The target is a GntR family transcriptional regulator from Eubacteriales, possibly a single domain of it. The site is a hydrophobic patch around a short helix and the loop after it, bordered by the N-terminus and a second helix. The binder is a nanobody, numbered sequentially along its chain. All structures and outcomes here are computed: binding changes are judged by how well a predicted interface scores, with no lab measurement.

Target: MFSIDVSGREPIYIQIEKSIIKFINLGIYEENSPLPSVRSLAMELGINPNTVSKAYRDLEQQGVIYTIAGKGVFVNKTELESVHEKIASQIKAVVSDAKMAGMNKNDVVDIVNGVWRKSDD

Starting nanobody: EVQLVESGGGLVQAGDSLRLSCTASGRTSSIKVMAWFRQAPGKEREFVSVINIRLGKIDYADSVRGRFSISADSAKNTVYLQMNSLKPEDTAVYYCAVVFPSKRGEQPPPMIKFHWGQGTQVTVSS

Folding the sequences together gives this model.
């Protein structure tokens, strides 16, 4: 967690990503907390800055962190968006299964409309 | 400003159990995450376990997972490390720590910062 295993099978940039995700999940880094610059973290870990940069790019594409030009890199809002992303993935999987089972688009849409027509407060 | 007092270390036989305690005092209102590290002779200090005492989230080093258990009494600002099935390889000085994120105004910052206790010796004989 707090160290990089240079003899391990995982690429170093994956280990950096996992460590950052763990720090966020443990609540060490909260929403909008600043992260070290690419240069500072690379110096701390004794590794190539390009490796840190790749980890940061991957985390940003996943929505885990965000960048503000001129200000740095920050932890993104995760709890509500993570729940919505999980639910969205489940919906996509179920709809894909329905499509493969021969249901047409209108059948699926009718089910969705039915859910929203019910009083669910 | 924060003081950490560790206790519970000692000499035990392989296979025995031992429980470490660490109590934080002083300016404790900002404490959220506490951890145990250990340092064997001639080796670097290594991570053992971590707990968020507010949220109850926990992690362990692979070398101790399933044998060690971390817990907290947040009302007392105290964390415990229950160490079961001890091995000679577990012999080390065990350090309690408070874990903080790095602050923006501290350049060049490490990713995280620690405030360390004095340590307690655990010796496991074969």
């Amino acid at each position: 967690m707090f160290s990089i295993d240079v003899s391990g099978r995982e690429p170093i940039y994956i280990q950096i990503e996992k460590s950052i995700i763990k720090f966020i999940n443990l609540g060490i880094y909260e929403e909008n907390s600043p992260l070290p610059s690419v240069r500072s973290l690379a110096m701390e870990l004794g590794i190539n800055p390009n490796t840190v940069s790749k980890a940061y790019r991957d985390l940003e594409q996943q929505g885990v962190i965000y960048t503000i030009a001129g200000k740095g890199v920050f932890v993104n809002k995760t709890e509500l968006e993570s729940v919505h992303e999980k639910i969205a993935s489940q919906i996509k999987a179920v709809v894909s299964d329905a499509k493969m089972a021969g249901m047409n688009k209108n059948d699926v849409v009718d089910i969705v409309n039915g859910v929203w027509r019910k009083s669910d407060d | 400003e924060v003081q950490l007092v560790e206790s519970g270390g000692g000499l035990v036989q392989a296979g025995d159990s031992l429980r470490l305690s660490c109590t934080a005092s002083g300016r404790t209102s900002s404490i959220k995450v506490m951890a145990w590290f250990r340092q064997a002779p001639g080796k670097e200090r290594e991570f053992v376990s971590v707990i968020n005492i507010r949220l109850g989230k926990i992690d362990y080093a692979d070398s101790v997972r399933g044998r060690f258990s971390i817990s907290a009494d947040s009302a007392k600002n105290t964390v415990y490390l229950q160490m079961n099935s001890l091995k000679p390889e577990d012999t080390a000085v065990y350090y309690c720590a408070v874990v903080f994120p790095s602050k923006r105004g501290e350049q060049p910052p490490p990713m995280i910062k620690f405030h360390w206790g004095q340590g307690t010796q655990v010796t496991v004989s074969s």

Initially, the nanobody's CDR3 covers target F23, P36 and L41, its CDR2 meets target K22, N25 and L26, and its framework F37 and F47 lie against target F2.

## Round 1: M111L + I112V

In CDR3, M111 rests on target F23, P36 and L41, and I112 on target F2 and F23. The modelled interface improves, making this the running best. L111 keeps that packing and adds target I20, though its backbone hydrogen bond to target E44 goes; V112 keeps its partners. Branched leucine may fill the hydrophobic pocket better, but neither edit is tested alone.

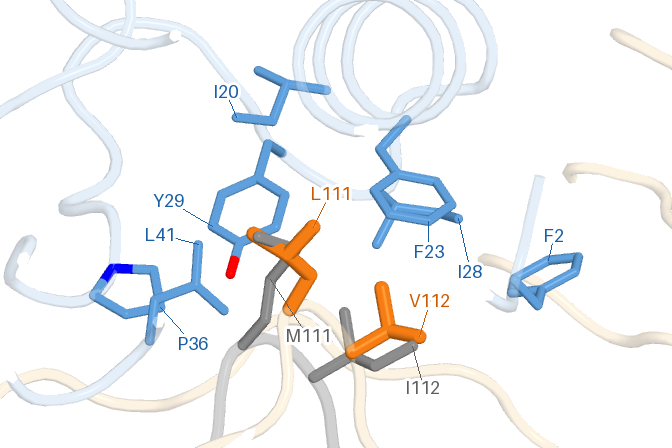
M111L + I112V near target F2, I20, F23 and L41, with old side chains gray, new ones orange and target residues blue. The close-ups each come from a single predicted structure, whose polar contacts are dashed; the text counts only contacts that most of the models share.

## Round 2: K57L + R104F

K57 in CDR2 hydrogen-bonds to the backbone of target N25 and touches L26. R104 in CDR3 bonds to the backbone of target K71 and touches P34 and F74. The variant scores below the running best. Both new side chains still pack, but neither can donate a hydrogen bond, which probably explains the drop.

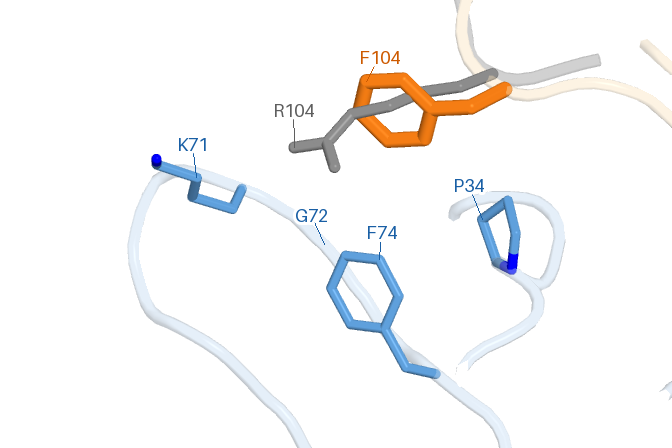
R104F beside target P34, K71 and F74.

## Round 3: F100K + P110Y

In CDR3, F100 only grazes target I28, while P110 rests on target E44. The score is essentially unchanged, so the running best stays. K100 has no stable partner, but Y110 spreads across target I4, I16, F23 and L41 and hydrogen-bonds to S19. The pose shifts, and lost contacts with target N25 and I28 may cancel the gain.

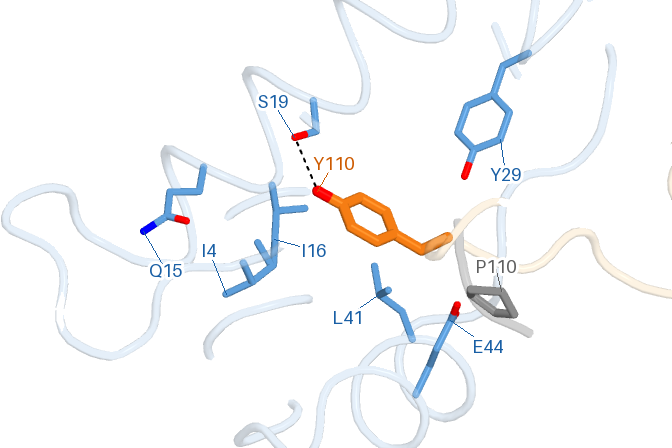
P110Y among target I4, I16, S19 and L41.

## Round 4: V50P + D59P

In CDR2, V50 contacts target L26, and D59 touches target M1 and forms a salt bridge with K22. These edits are predicted to impair binding severely. No reliable pose emerges. Prolines likely distort the strands supporting CDR2, besides removing the charge pair.

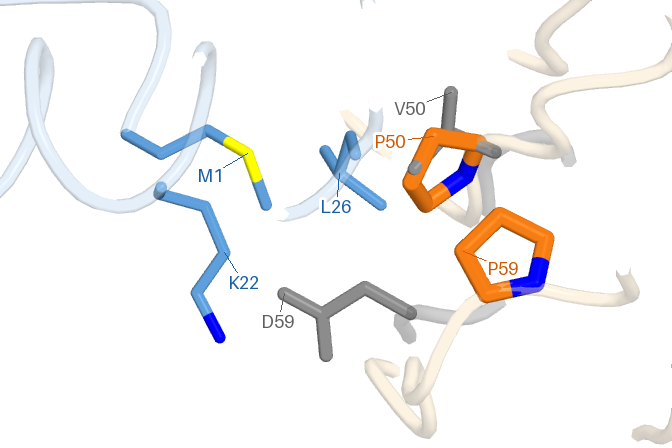
V50P + D59P laid onto the earlier pose, near target M1, K22 and L26.

## Round 5: K32G + R104L

K32 in CDR1 pairs with target E30, and R104 reaches target P34, K71 and F74. The variant scores level with the running best and is not kept. G32 loses contact and L104 retains only target P34, but binder R54 takes over the salt bridge. Both old side chains seem dispensable here, which casts some suspicion on K57L in round 2.

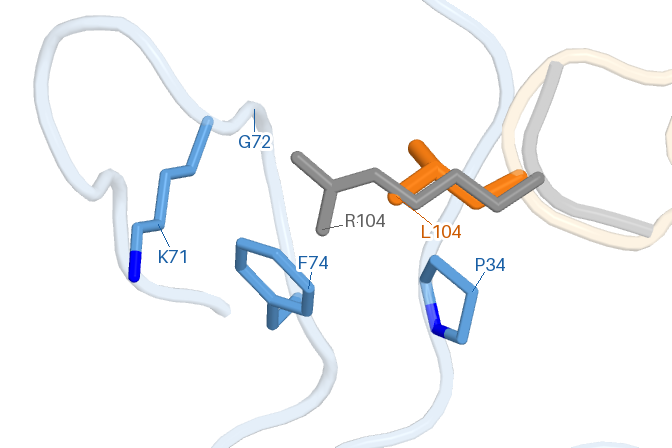
R104L beside target P34, K71 and F74.

## Round 6: K32N + L111V

K32 supplies the salt bridge to target E30, and L111 fills the pocket at target I20, F23 and L41. The modelled interface deteriorates sharply, leaving no dependable pose. Since glycine was tolerated at 32, the likelier cause is that valine is too short for the pocket.

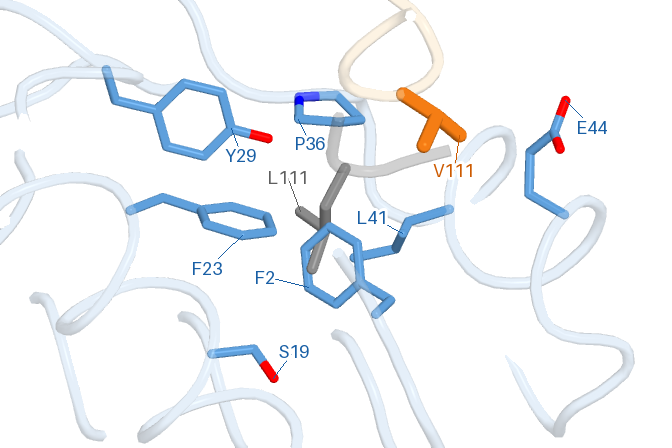
L111V near target F23, P36 and L41.

## Round 7: V33Y

V33 in CDR1 sits against target I28. Tyrosine here is far inferior by the score. The model cannot place the binder with confidence, probably because the ring is too bulky for this close approach.

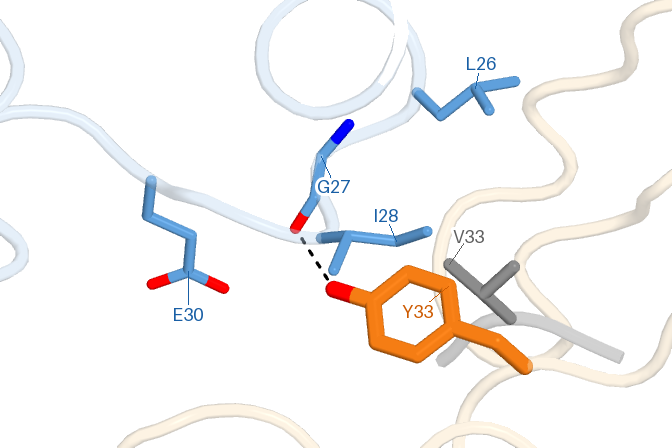
V33Y beside target L26, G27 and I28.

## Round 8: P101E

P101 in CDR3 lies on target I28 and Y29. The variant scores far below the running best. E101 finds no lasting contact, the pose moves, and binder V99 also leaves target I28. A flexible, charged residue seems a poor replacement for a rigid ring on this nonpolar surface.

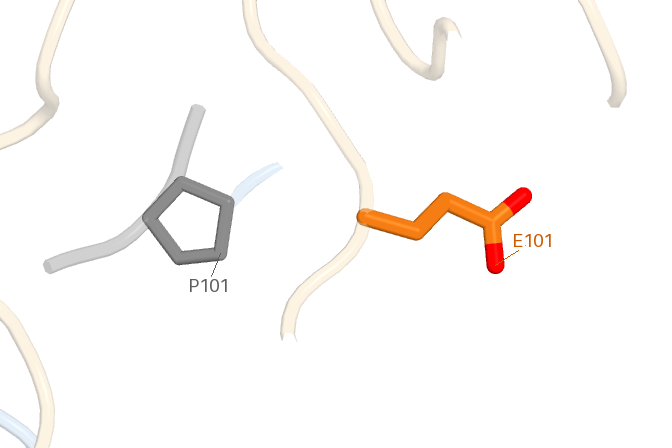
P101E, with the old binder laid onto the new pose and no target residue close enough to draw.

## Round 9: P101L + S102R

Next to P101 and its contacts with target I28 and Y29, the S102 backbone hydrogen-bonds to Y29. The pair is predicted to impair binding greatly. In a shifted pose, L101 disengages and R102 merely brushes target S33 and P34. Hydrophobicity alone may not replace proline's shape, though S102R could share the blame.

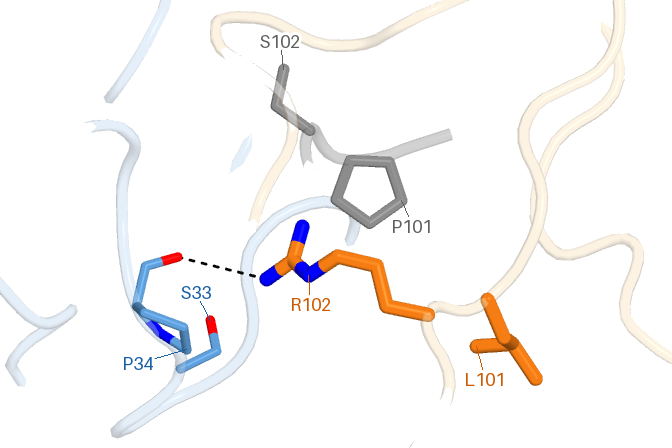
P101L + S102R near target S33 and P34, with the old binder laid onto the new pose.

## Round 10: S102K + F114W

S102 bonds to target Y29, and F114, late in CDR3, touches target F2. This variant is inferior by the score. Neither new residue holds a contact, and the shifted pose draws binder V99 and P101 off target I28. Either larger side chain could be displacing the loop.

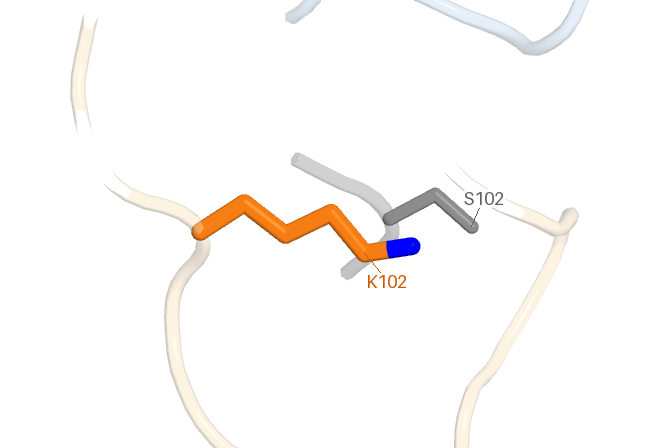
S102K, with the old binder laid onto the new pose and no target residue close enough to draw.

## Round 11: P109N

P109 in CDR3 touches target P36 and S40. The edit is predicted to improve binding and joins the running best. N109 lies against target F2 and F23 instead, and binder P110 gains target L41, although R104 loses its bond to target K71. Removing proline may free the loop to settle more favorably.

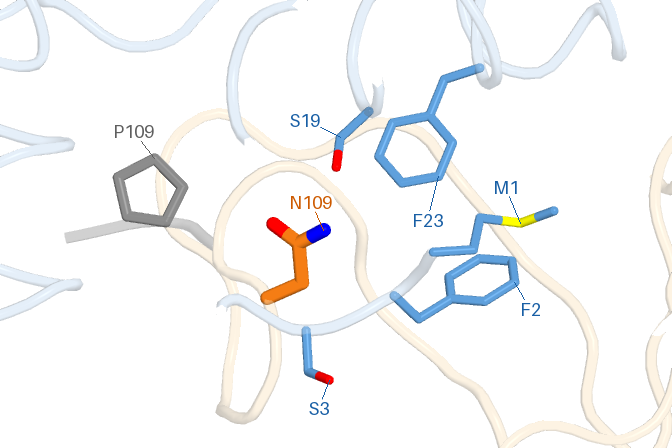
P109N near target F2, S19 and F23, with the old binder laid onto the new pose.

## Round 12: K57R + N109S

K57 meets target N25 and L26, while N109 rests on target F2 and F23. The variant is superior by the score, and both edits are carried forward. R57 preserves lysine's contacts. In a shifted pose, S109 touches target P36 and forms a backbone-to-backbone hydrogen bond with S40. Binder E106 also bonds to target S40, and P108 meets target M43 and E44. This seating on the second helix plausibly explains the gain, though the edits are not separated.

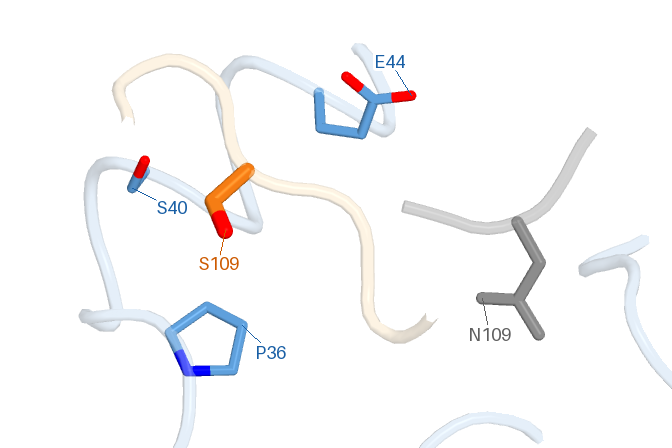
N109S near target P36, S40 and E44, with the old binder laid onto the new pose.

## Round 13: V33A + P108N

V33 contacts target I28, and P108 in CDR3 covers target M43 and E44. The score hardly moves, and neither edit is kept. Both replacements retain their partners. Binder Q107 gains a backbone bond to target S40, perhaps offsetting the loss of P101 and V112 packing on target I28.

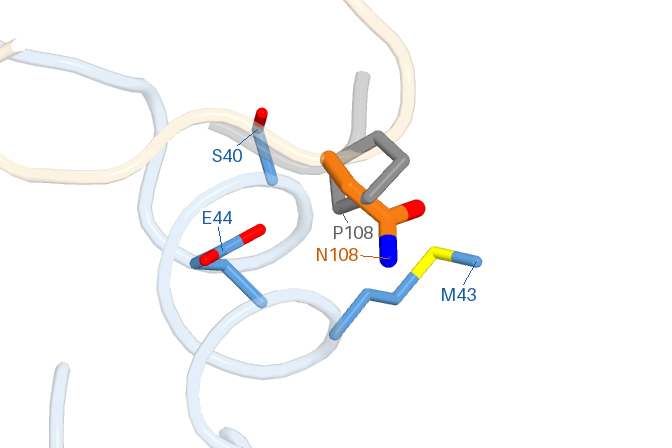
P108N beside target S40, M43 and E44.

## Round 14: P101F + L111R

P101 rests on target I28 and Y29, and L111 occupies the hydrophobic pocket. The variant falls far below the running best, with no trustworthy pose. Burying arginine's charge should be costly, and other replacements of P101 also fared poorly, so either edit could suffice.

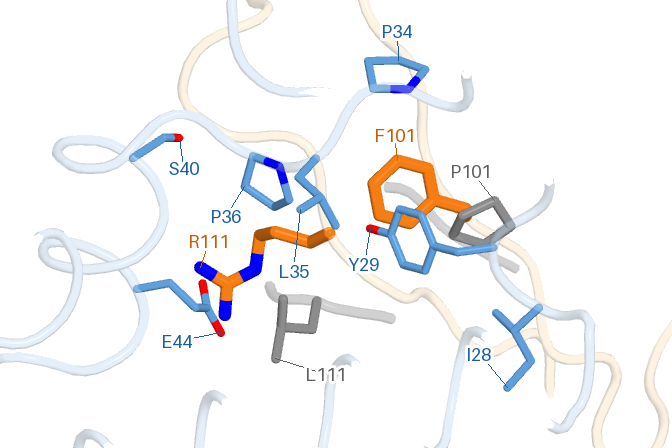
P101F + L111R laid onto the earlier pose, near target I28, Y29 and P36.

## Round 15: D59T + F100L

D59 touches target M1 and pairs with K22; F100 only skims target I28. The modelled interface deteriorates greatly. The binder docks differently, with T59 bonding to the backbone of target L26 and L100 out of steady contact. Since lysine was tolerated at 100, the lost salt bridge is the likelier cause.

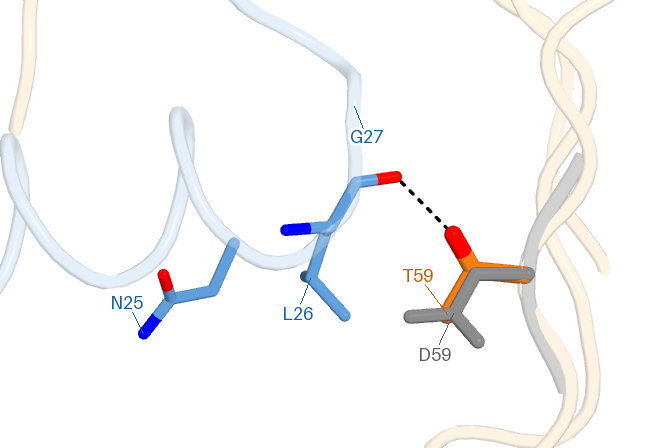
D59T near target N25, L26 and G27, with the old binder laid onto the new pose.

## Round 16: N52H + P108R

N52 in CDR2 hydrogen-bonds to the backbone of target L26, and P108 lies on target M43 and E44. The pair is predicted to impair binding. H52 simply touches target G27, R108 drifts toward the target's N-terminus, and the bonds from binder E106 and S109 to target S40 disappear. Lost hydrogen bonds in either region could be responsible.

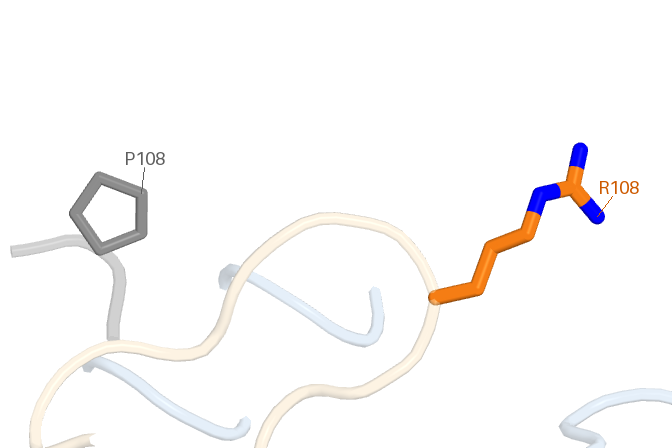
P108R, with the old binder laid onto the new pose and no target residue close enough to draw.

## Round 17: I58F + R104I

I58 in CDR2 has only a glancing contact with target L26, while R104 meets target K71 and F74. The result is much inferior by the score. F58 stays marginal, but I104 moves onto target P36, S40, L41 and E44 as the pose shifts. CDR3 may be rearranging unfavorably; with leucine tolerated at 104 earlier, the contacts leave the cause unclear.

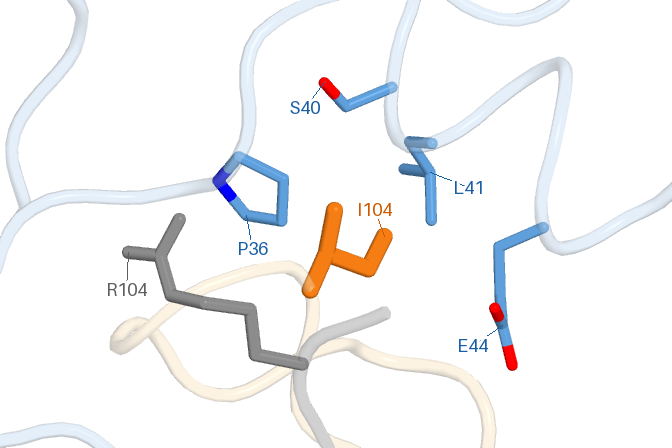
R104I near target P36, S40, L41 and E44, with the old binder laid onto the new pose.

## What the target wants

The overall best is the round 12 design, carrying K57R + P109S + M111L + I112V. It scores far above the start, with a confidently predicted interface.

Final nanobody: EVQLVESGGGLVQAGDSLRLSCTASGRTSSIKVMAWFRQAPGKEREFVSVINIRLGRIDYADSVRGRFSISADSAKNTVYLQMNSLKPEDTAVYYCAVVFPSKRGEQPSPLVKFHWGQGTQVTVSS

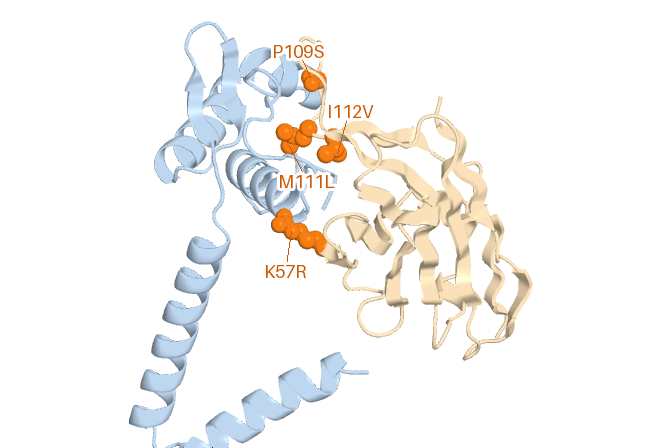
The final complex, with the target pale blue, the binder pale orange and changed side chains as orange spheres.

The predictions favor a hydrophobic center: leucine at binder 111 against target I20, F23, P36 and L41, with V112, F37, F47 and F114 around target F2. Target I28 and Y29 suit a small side chain at binder 33 and proline at 101.

At the rim, they favor an acid at binder 59 facing target K22, and hydrogen-bond donors at 52 and 57 for the backbone of target L26 and N25. Replacing proline at 109 with a small polar residue helps, serine allowing a backbone bond to target S40. Binder 32, 100 and 104 appear more negotiable, though this depends on the substitution and its partner edit.

The models argue against bulk at 33, replacing P101, long basic residues at 102, short or charged side chains at 111, and prolines in the CDR2 strands. Extra contacts may bring no predicted gain when they pull the binder off target I28.